User: The target is an IPT/TIG domain-containing protein from Rhizobium, possibly just one domain of it.

Target sequence: MSKDKAEAEVKIDSLDPDPVEAPLFANKNFKIVGHGFSNKDLEVFISTDKKGSNKISEIKMSIDGHTTTTDDFLMVIAKPELGAPMKTVLWVAVELNGKFQDAKEGFKVV

Starting nanobody: QVQLQESGGGLVQAGGSLRLSCAGSGRLSSQYYVAWFRQAPGKEREFVSSIKMSDGSTVYRDSVKGRFTIARDNAANAVYLQMNSLKPEDTAVYYCAALDLEPKILYWGQGTQVTVSS

Structure prediction before any mutation:
């Protein structure tokens, strides 16, 4: 069997809904559409920038791994807590094995 | 600046009820949220409930859902937390907080003790 391929990449094409409007103190479920989401060591977080370089720890993120194994989308839960930035549009970011992959603008705490 | 004062705490038997009040020195209806937090000794302060002042929508911590009700009374310039079916694990100092959007500014009250005995 030939091993002539590159490693899989993770890409975010869109958010559903767009924008994601997440109430302070409440869980907000939403979908990230793209590819590469079948990789096991994904981390999803909210960032202030498109490079994923400033993770916002006051917005708790988790992947709902029980609802899908497809490569094309990821179901996630966000919970904004005290200190979360408001009034600004933020970036949904993904890392694979601790390495930044992609980000999509469209997350807002309301 | 809004100054907040909680009242209504006390000692109550498990299964009992208390109503906490949060009074503001300024108009609470102009805040983005008014919320209740609590802190037990040796633990981090945790969210209990909030009310969004623009539309009255509410959020509850899962462990209090169905037992606690947050409500506002704009005429009295107050927000209340009705606590029913109280359990010993509800024992804490309860704080009210107000959030505005200039940029995000958070005001805390001084706290009121709630003690639930078995």

Where does the nanobody sit?

Reply: On a largely hydrophobic site formed by target residues P23 to A26, L82 to K87, and V110. Binder F37, F47, S50 and V59 surround target F25, CDR1 reaches target L24 and V110, and CDR3 lies along the target's L82 to K87 loop. Numbering is sequential along each chain, with no antibody scheme. All structures and binding effects here are computed predictions, not measurements.

User: Explain what Y32V with K104Y does to binding.

Reply: Predicted binding is about unchanged, so the start remains the parent sequence, the best design so far. Originally, Y32 in CDR1 touches target M86 and V110, while K104 in CDR3 hydrogen-bonds to the target's A84 backbone. The variant has no reliable pose to show what replaces those contacts.

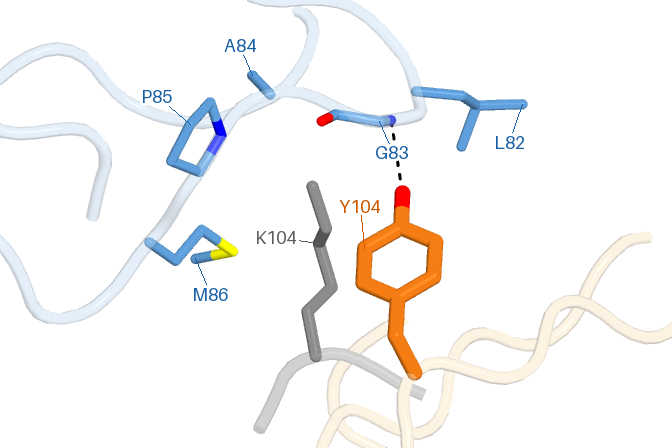
K104Y beside target L82 to M86, with the old side chain gray, the new one orange and target residues blue. Each close-up shows one of several predicted models, with close polar atoms joined by dashes; the text goes by what most predictions agree on, which may be fewer bonds.

User: Does S50M with K104V bring about stronger binding than the parent sequence?

Reply: No, predicted binding weakens. Binder S50, in CDR2, lies against target F25, where methionine might be crowded, and valine cannot make lysine's side-chain hydrogen bond. The new pose is uncertain, and neither swap can be singled out.

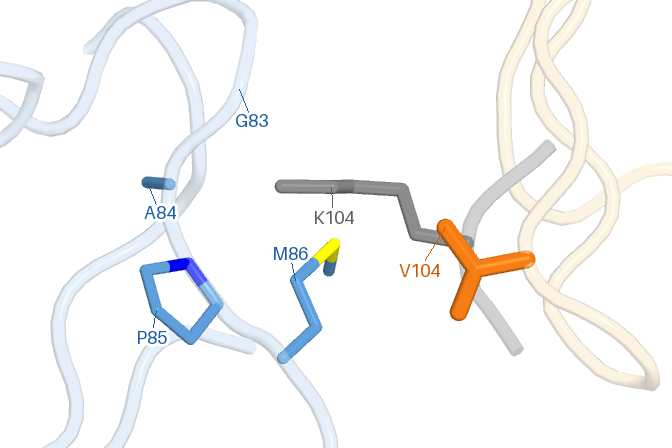
K104V, overlaid on the earlier pose, near target G83 to M86.

User: So if I introduce Y33H, does binding go down?

Reply: Yes, it is predicted to drop. Y33, in CDR1, rests on target L24 and F25 and hydrogen-bonds to the backbone of target L24 and V110. Histidine may be too short to reach the same partners, though its placement is unresolved.

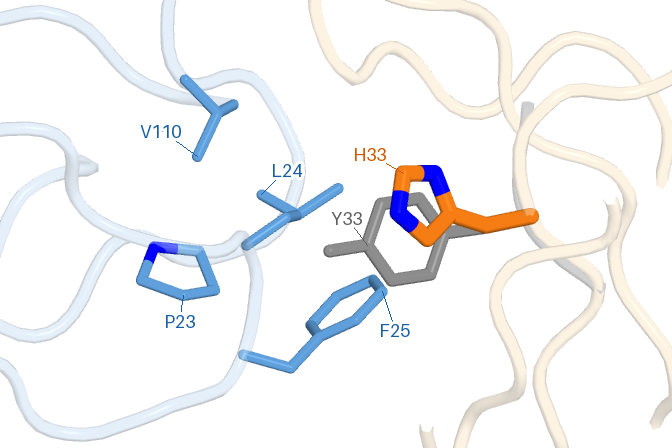
Y33H, overlaid on the earlier pose, with target P23, L24, F25 and V110.

User: I need a binder at least as good as the parent sequence. Does Y33H with I105T clear that bar?

Reply: No, it falls short in the prediction. I105, in CDR3, has no stable target contact, and this design also lacks a dependable pose. The threonine apparently cannot make up for losing the tyrosine.

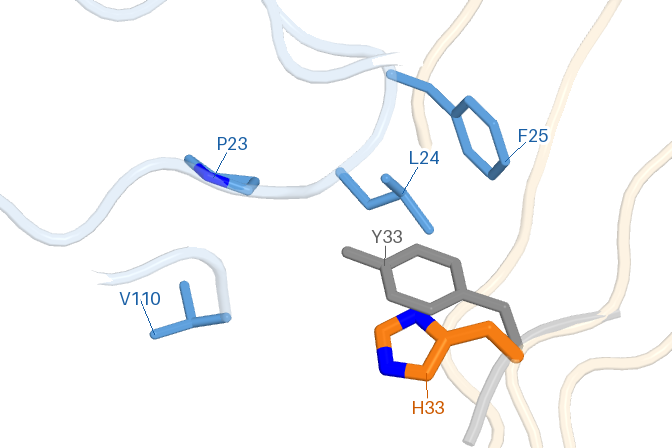
Y33H from the double swap, laid onto the earlier pose beside target L24, F25 and V110.

User: Does L99S with L101W cost us anything in binding?

Reply: Yes, predicted binding is lower. In CDR3, L99 only grazes target L24 and M86, while L101 lies against target M86 and K87. Lost hydrophobic surface or added bulk could be responsible, but the variant cannot be placed well enough to tell.

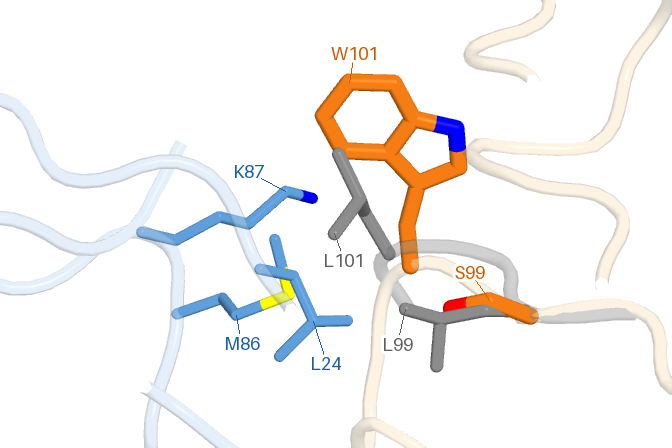
L99S and L101W, overlaid on the earlier pose, with target L24, M86 and K87.

User: Give me a call on K104Q: keep, cut, or indifferent?

Reply: Keep; predicted binding improves greatly, and this becomes the parent sequence. Lysine touches target G83 and bonds to the backbone of target A84. Glutamine hydrogen-bonds to the backbone of both target A84 and M86, and rests against that methionine. A neutral amide can both donate and accept hydrogen bonds, which probably suits this exposed backbone.

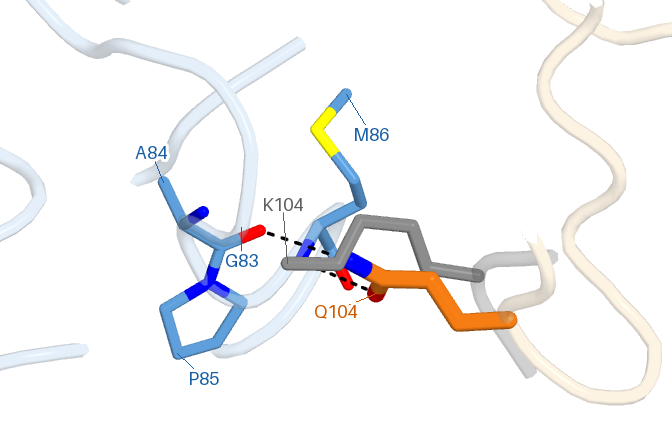
K104Q beside target G83, A84, P85 and M86.

User: Explain what L101D does to binding.

Reply: It leaves predicted binding about level, so the parent sequence stays. Leucine's contact with target M86 gives way to a salt bridge with target K87, which binder E102 also engages as the pose shifts. Meanwhile, binder Y32 loses target M86 and V110, and binder S50 loses target F25. The gains and losses may cancel.

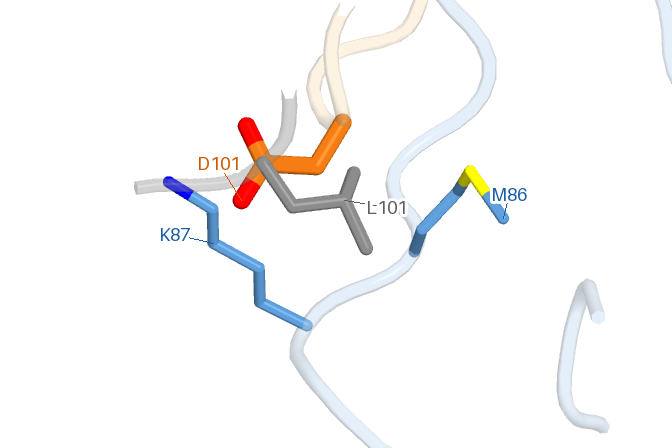
L101D with target M86 and K87.

User: Does D100G with I105T bring about stronger binding?

Reply: Yes, stronger binding is predicted, and both swaps enter the parent sequence. Neither CDR3 position holds a steady target contact beforehand, and afterward the glycine merely brushes target M86. However, binder L99 now settles against target L82. Glycine's flexibility might let the loop adjust, but the two swaps are not separated here.

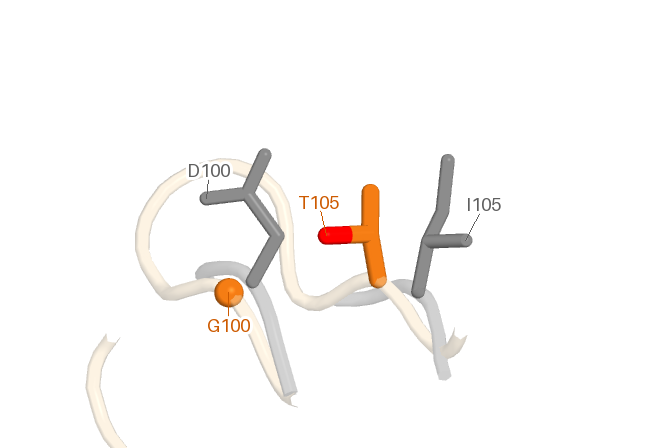
D100G and I105T, with no target residue near enough to draw.

User: If I introduce Q31F, does binding go down?

Reply: No, predicted binding holds steady, and the parent sequence is unchanged. This CDR1 position makes no lasting target contact with either side chain. Binder L99 loses its contact with target L82, at no evident cost.

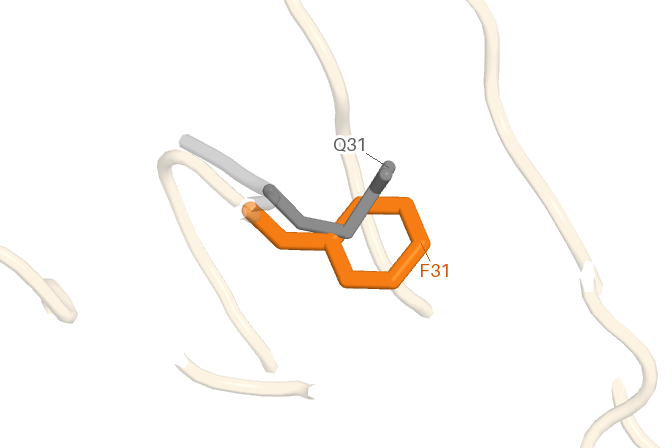
Q31F, with no target residue close enough to show.

User: I need to at least match the parent sequence. Does Q31F with L99I clear that bar?

Reply: Yes, it is predicted to surpass it, and both swaps are carried forward. Binder F31 still makes no steady contact. Binder I99 keeps leucine's contacts with target L82 and M86 and adds target F25. Since Q31F alone is neutral, L99I is the likelier cause, perhaps because its branching fits between the two target loops.

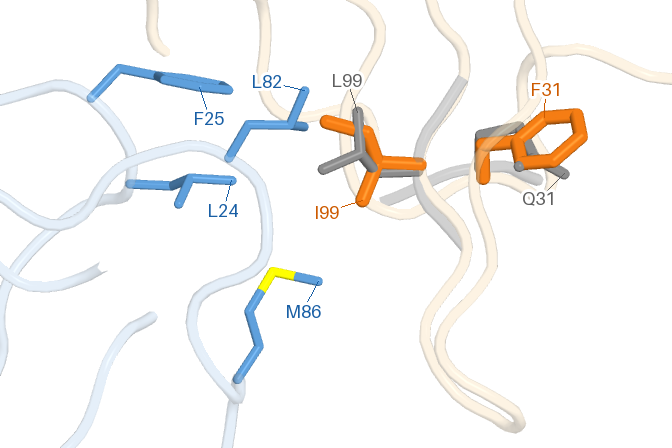
L99I and Q31F, with target L24, F25, L82 and M86.

User: Does K52L cost us anything?

Reply: Yes, a great deal of predicted binding is lost. K52, in CDR2, only skims target V110, and leucine has no stable contact, so the contacts do not explain so large a drop. That valine ends the target chain shown, making attraction between lysine and the terminal carboxylate one possibility.

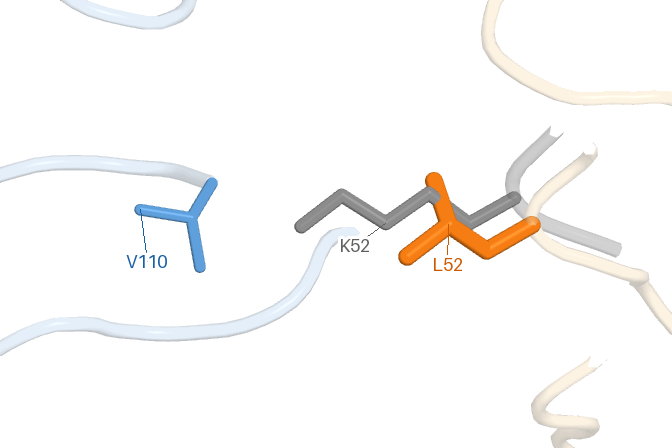
K52L near target V110.

User: Give me a call on I99V: keep, cut, or indifferent?

Reply: Cut; predicted binding worsens. Valine retains target M86 but loses target F25 and L82. It branches like isoleucine with one carbon fewer, which suggests that this position needs reach as well as shape.

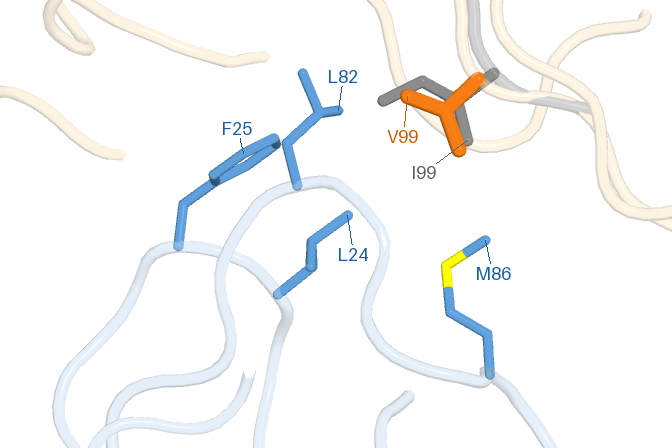
I99V among target L24, F25, L82 and M86.

User: Explain what Y32D with A35F does to binding.

Reply: It severely impairs predicted binding. Binder Y32 lies across target M86, K87 and V110, whereas aspartate offers only a salt bridge to that lysine. Also in CDR1, A35 touches target F25, and phenylalanine adds target L24 and L82. Yet binder S50 and I99 lose target F25, I99 also loses target L82, and binder K52 nears the like-charged target K87. Crowding, repulsion and the missing tyrosine could all contribute.

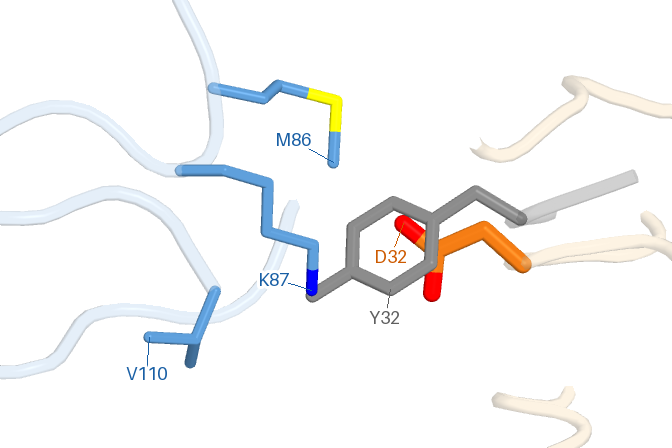
Y32D with target M86, K87 and V110.

User: Does Y33K with L101D give stronger binding than the parent sequence?

Reply: No, predicted binding weakens sharply. Binder K33 touches target V110 but lacks tyrosine's backbone hydrogen bonds, and binder F37 and V59 lose contacts too. Binder D101 trades target M86 for a salt bridge with target K87. L101D alone is neutral in an earlier parent sequence, so suspicion falls mainly on Y33K.

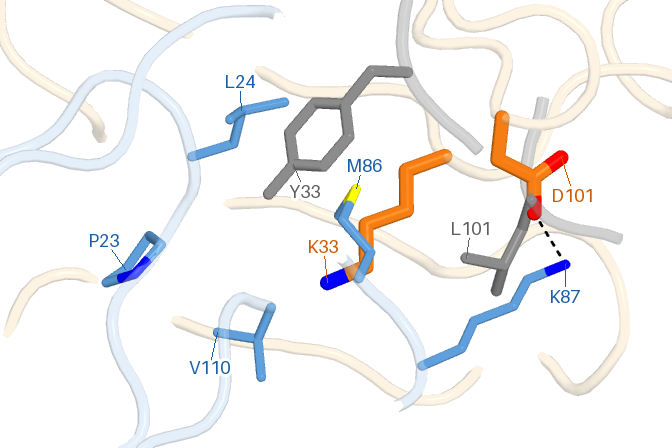
Y33K and L101D with target P23, L24, M86, K87 and V110.

User: So if I introduce Y32N and L101V, does binding go down?

Reply: Yes, it is predicted to drop steeply. Binder N32 keeps target M86 but loses K87 and V110, while binder V101 retains leucine's partners. Binder I99 and Q104 stop packing against target M86, and new contacts elsewhere do not compensate. The missing aromatic ring is a plausible cause, though neither swap is isolated.

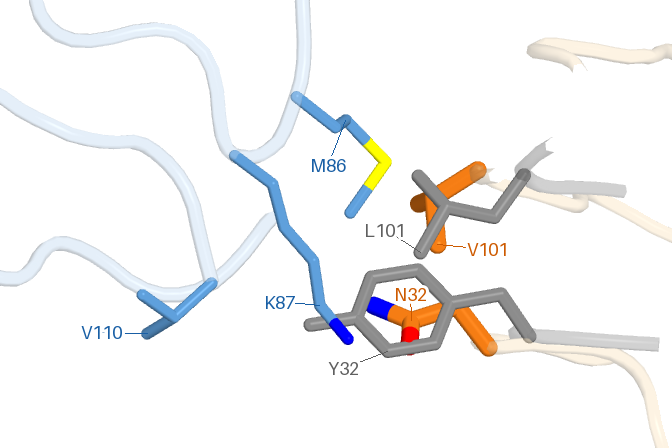
Y32N and L101V beside target M86, K87 and V110.

User: I need something at least as good as the parent sequence. Does Y33G with I99L qualify?

Reply: No, its predicted binding falls short. Glycine gives up tyrosine's hold on target L24 and V110, and leucine makes only glancing contacts where isoleucine fits closely. The pose shifts, taking binder S50 and V59 off target F25. Both swaps may contribute.

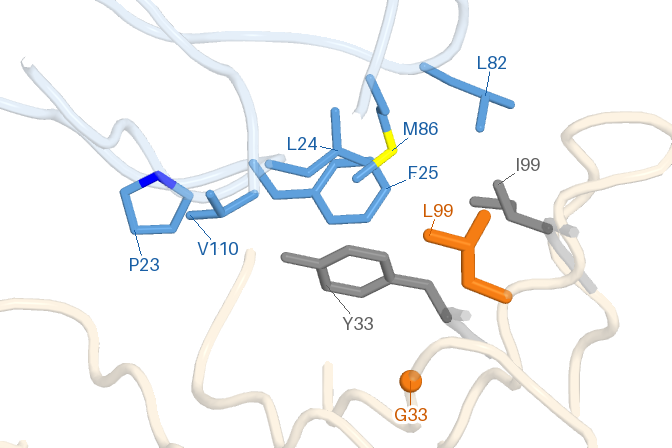
Y33G and I99L with target L24, F25, L82, M86 and V110.

User: Does Y33D with Q104L cost us anything?

Reply: Yes, the predicted loss is large. Binder D33 has no steady target contact, and binder L104 rests on target L82. The hydrogen bonds from these positions to the backbone of target L24, V110, A84 and M86 disappear, and the pose shifts. Removing both polar anchors probably explains the decline, though their shares are unknown.

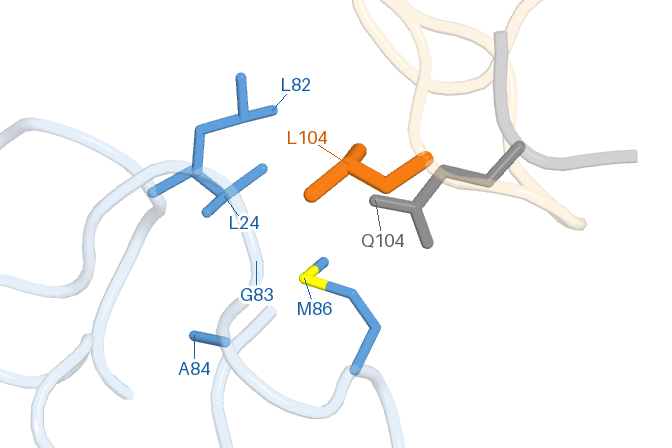
Q104L, with the old binder laid onto the new pose, near target L24, L82, G83, A84 and M86.

User: Which design is best overall?

Reply: The one carrying Q31F, L99I, D100G, K104Q and I105T. It is predicted to bind far better than the start, with a confidently modelled interface.

Its sequence: QVQLQESGGGLVQAGGSLRLSCAGSGRLSSFYYVAWFRQAPGKEREFVSSIKMSDGSTVYRDSVKGRFTIARDNAANAVYLQMNSLKPEDTAVYYCAAIGLEPQTLYWGQGTQVTVSS

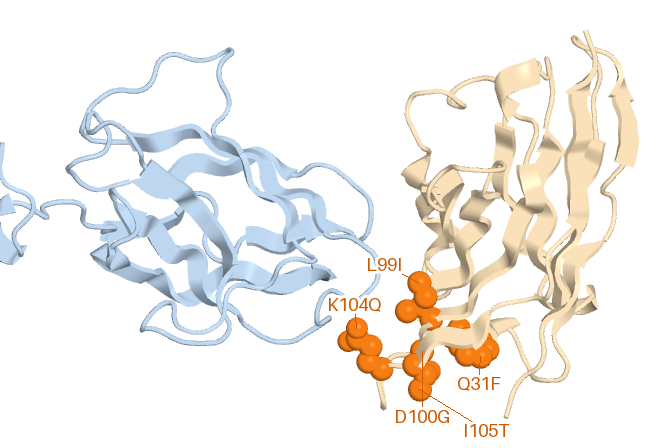
The whole final complex, with the target pale blue, the binder pale orange and side chains that differ from the start as orange spheres.

User: What does this target want from a binder?

Reply: The predictions favor hydrophobic cover for target F25, L82 and M86. Binder A35, F37, F47, S50 and V59 enclose the phenylalanine, binder F37, L106 and W108 meet the leucine, and binder I99 touches all three, faring better than leucine or valine.

They also favor hydrogen bonds to the target backbone, from tyrosine at binder position 33 and glutamine at 104. Every design replacing Y33 fares worse. Binder K52 is worth keeping despite its slight contact, as is the G100 and T105 pair, while F31 appears incidental. Binder Y32 and L101 cover target M86 and K87, although support for Y32 comes only from paired swaps.

The predictions argue against shortening binder position 99 and, more tentatively, against bulk at binder positions 35 and 50. They show no benefit from trading packing for a salt bridge with target K87.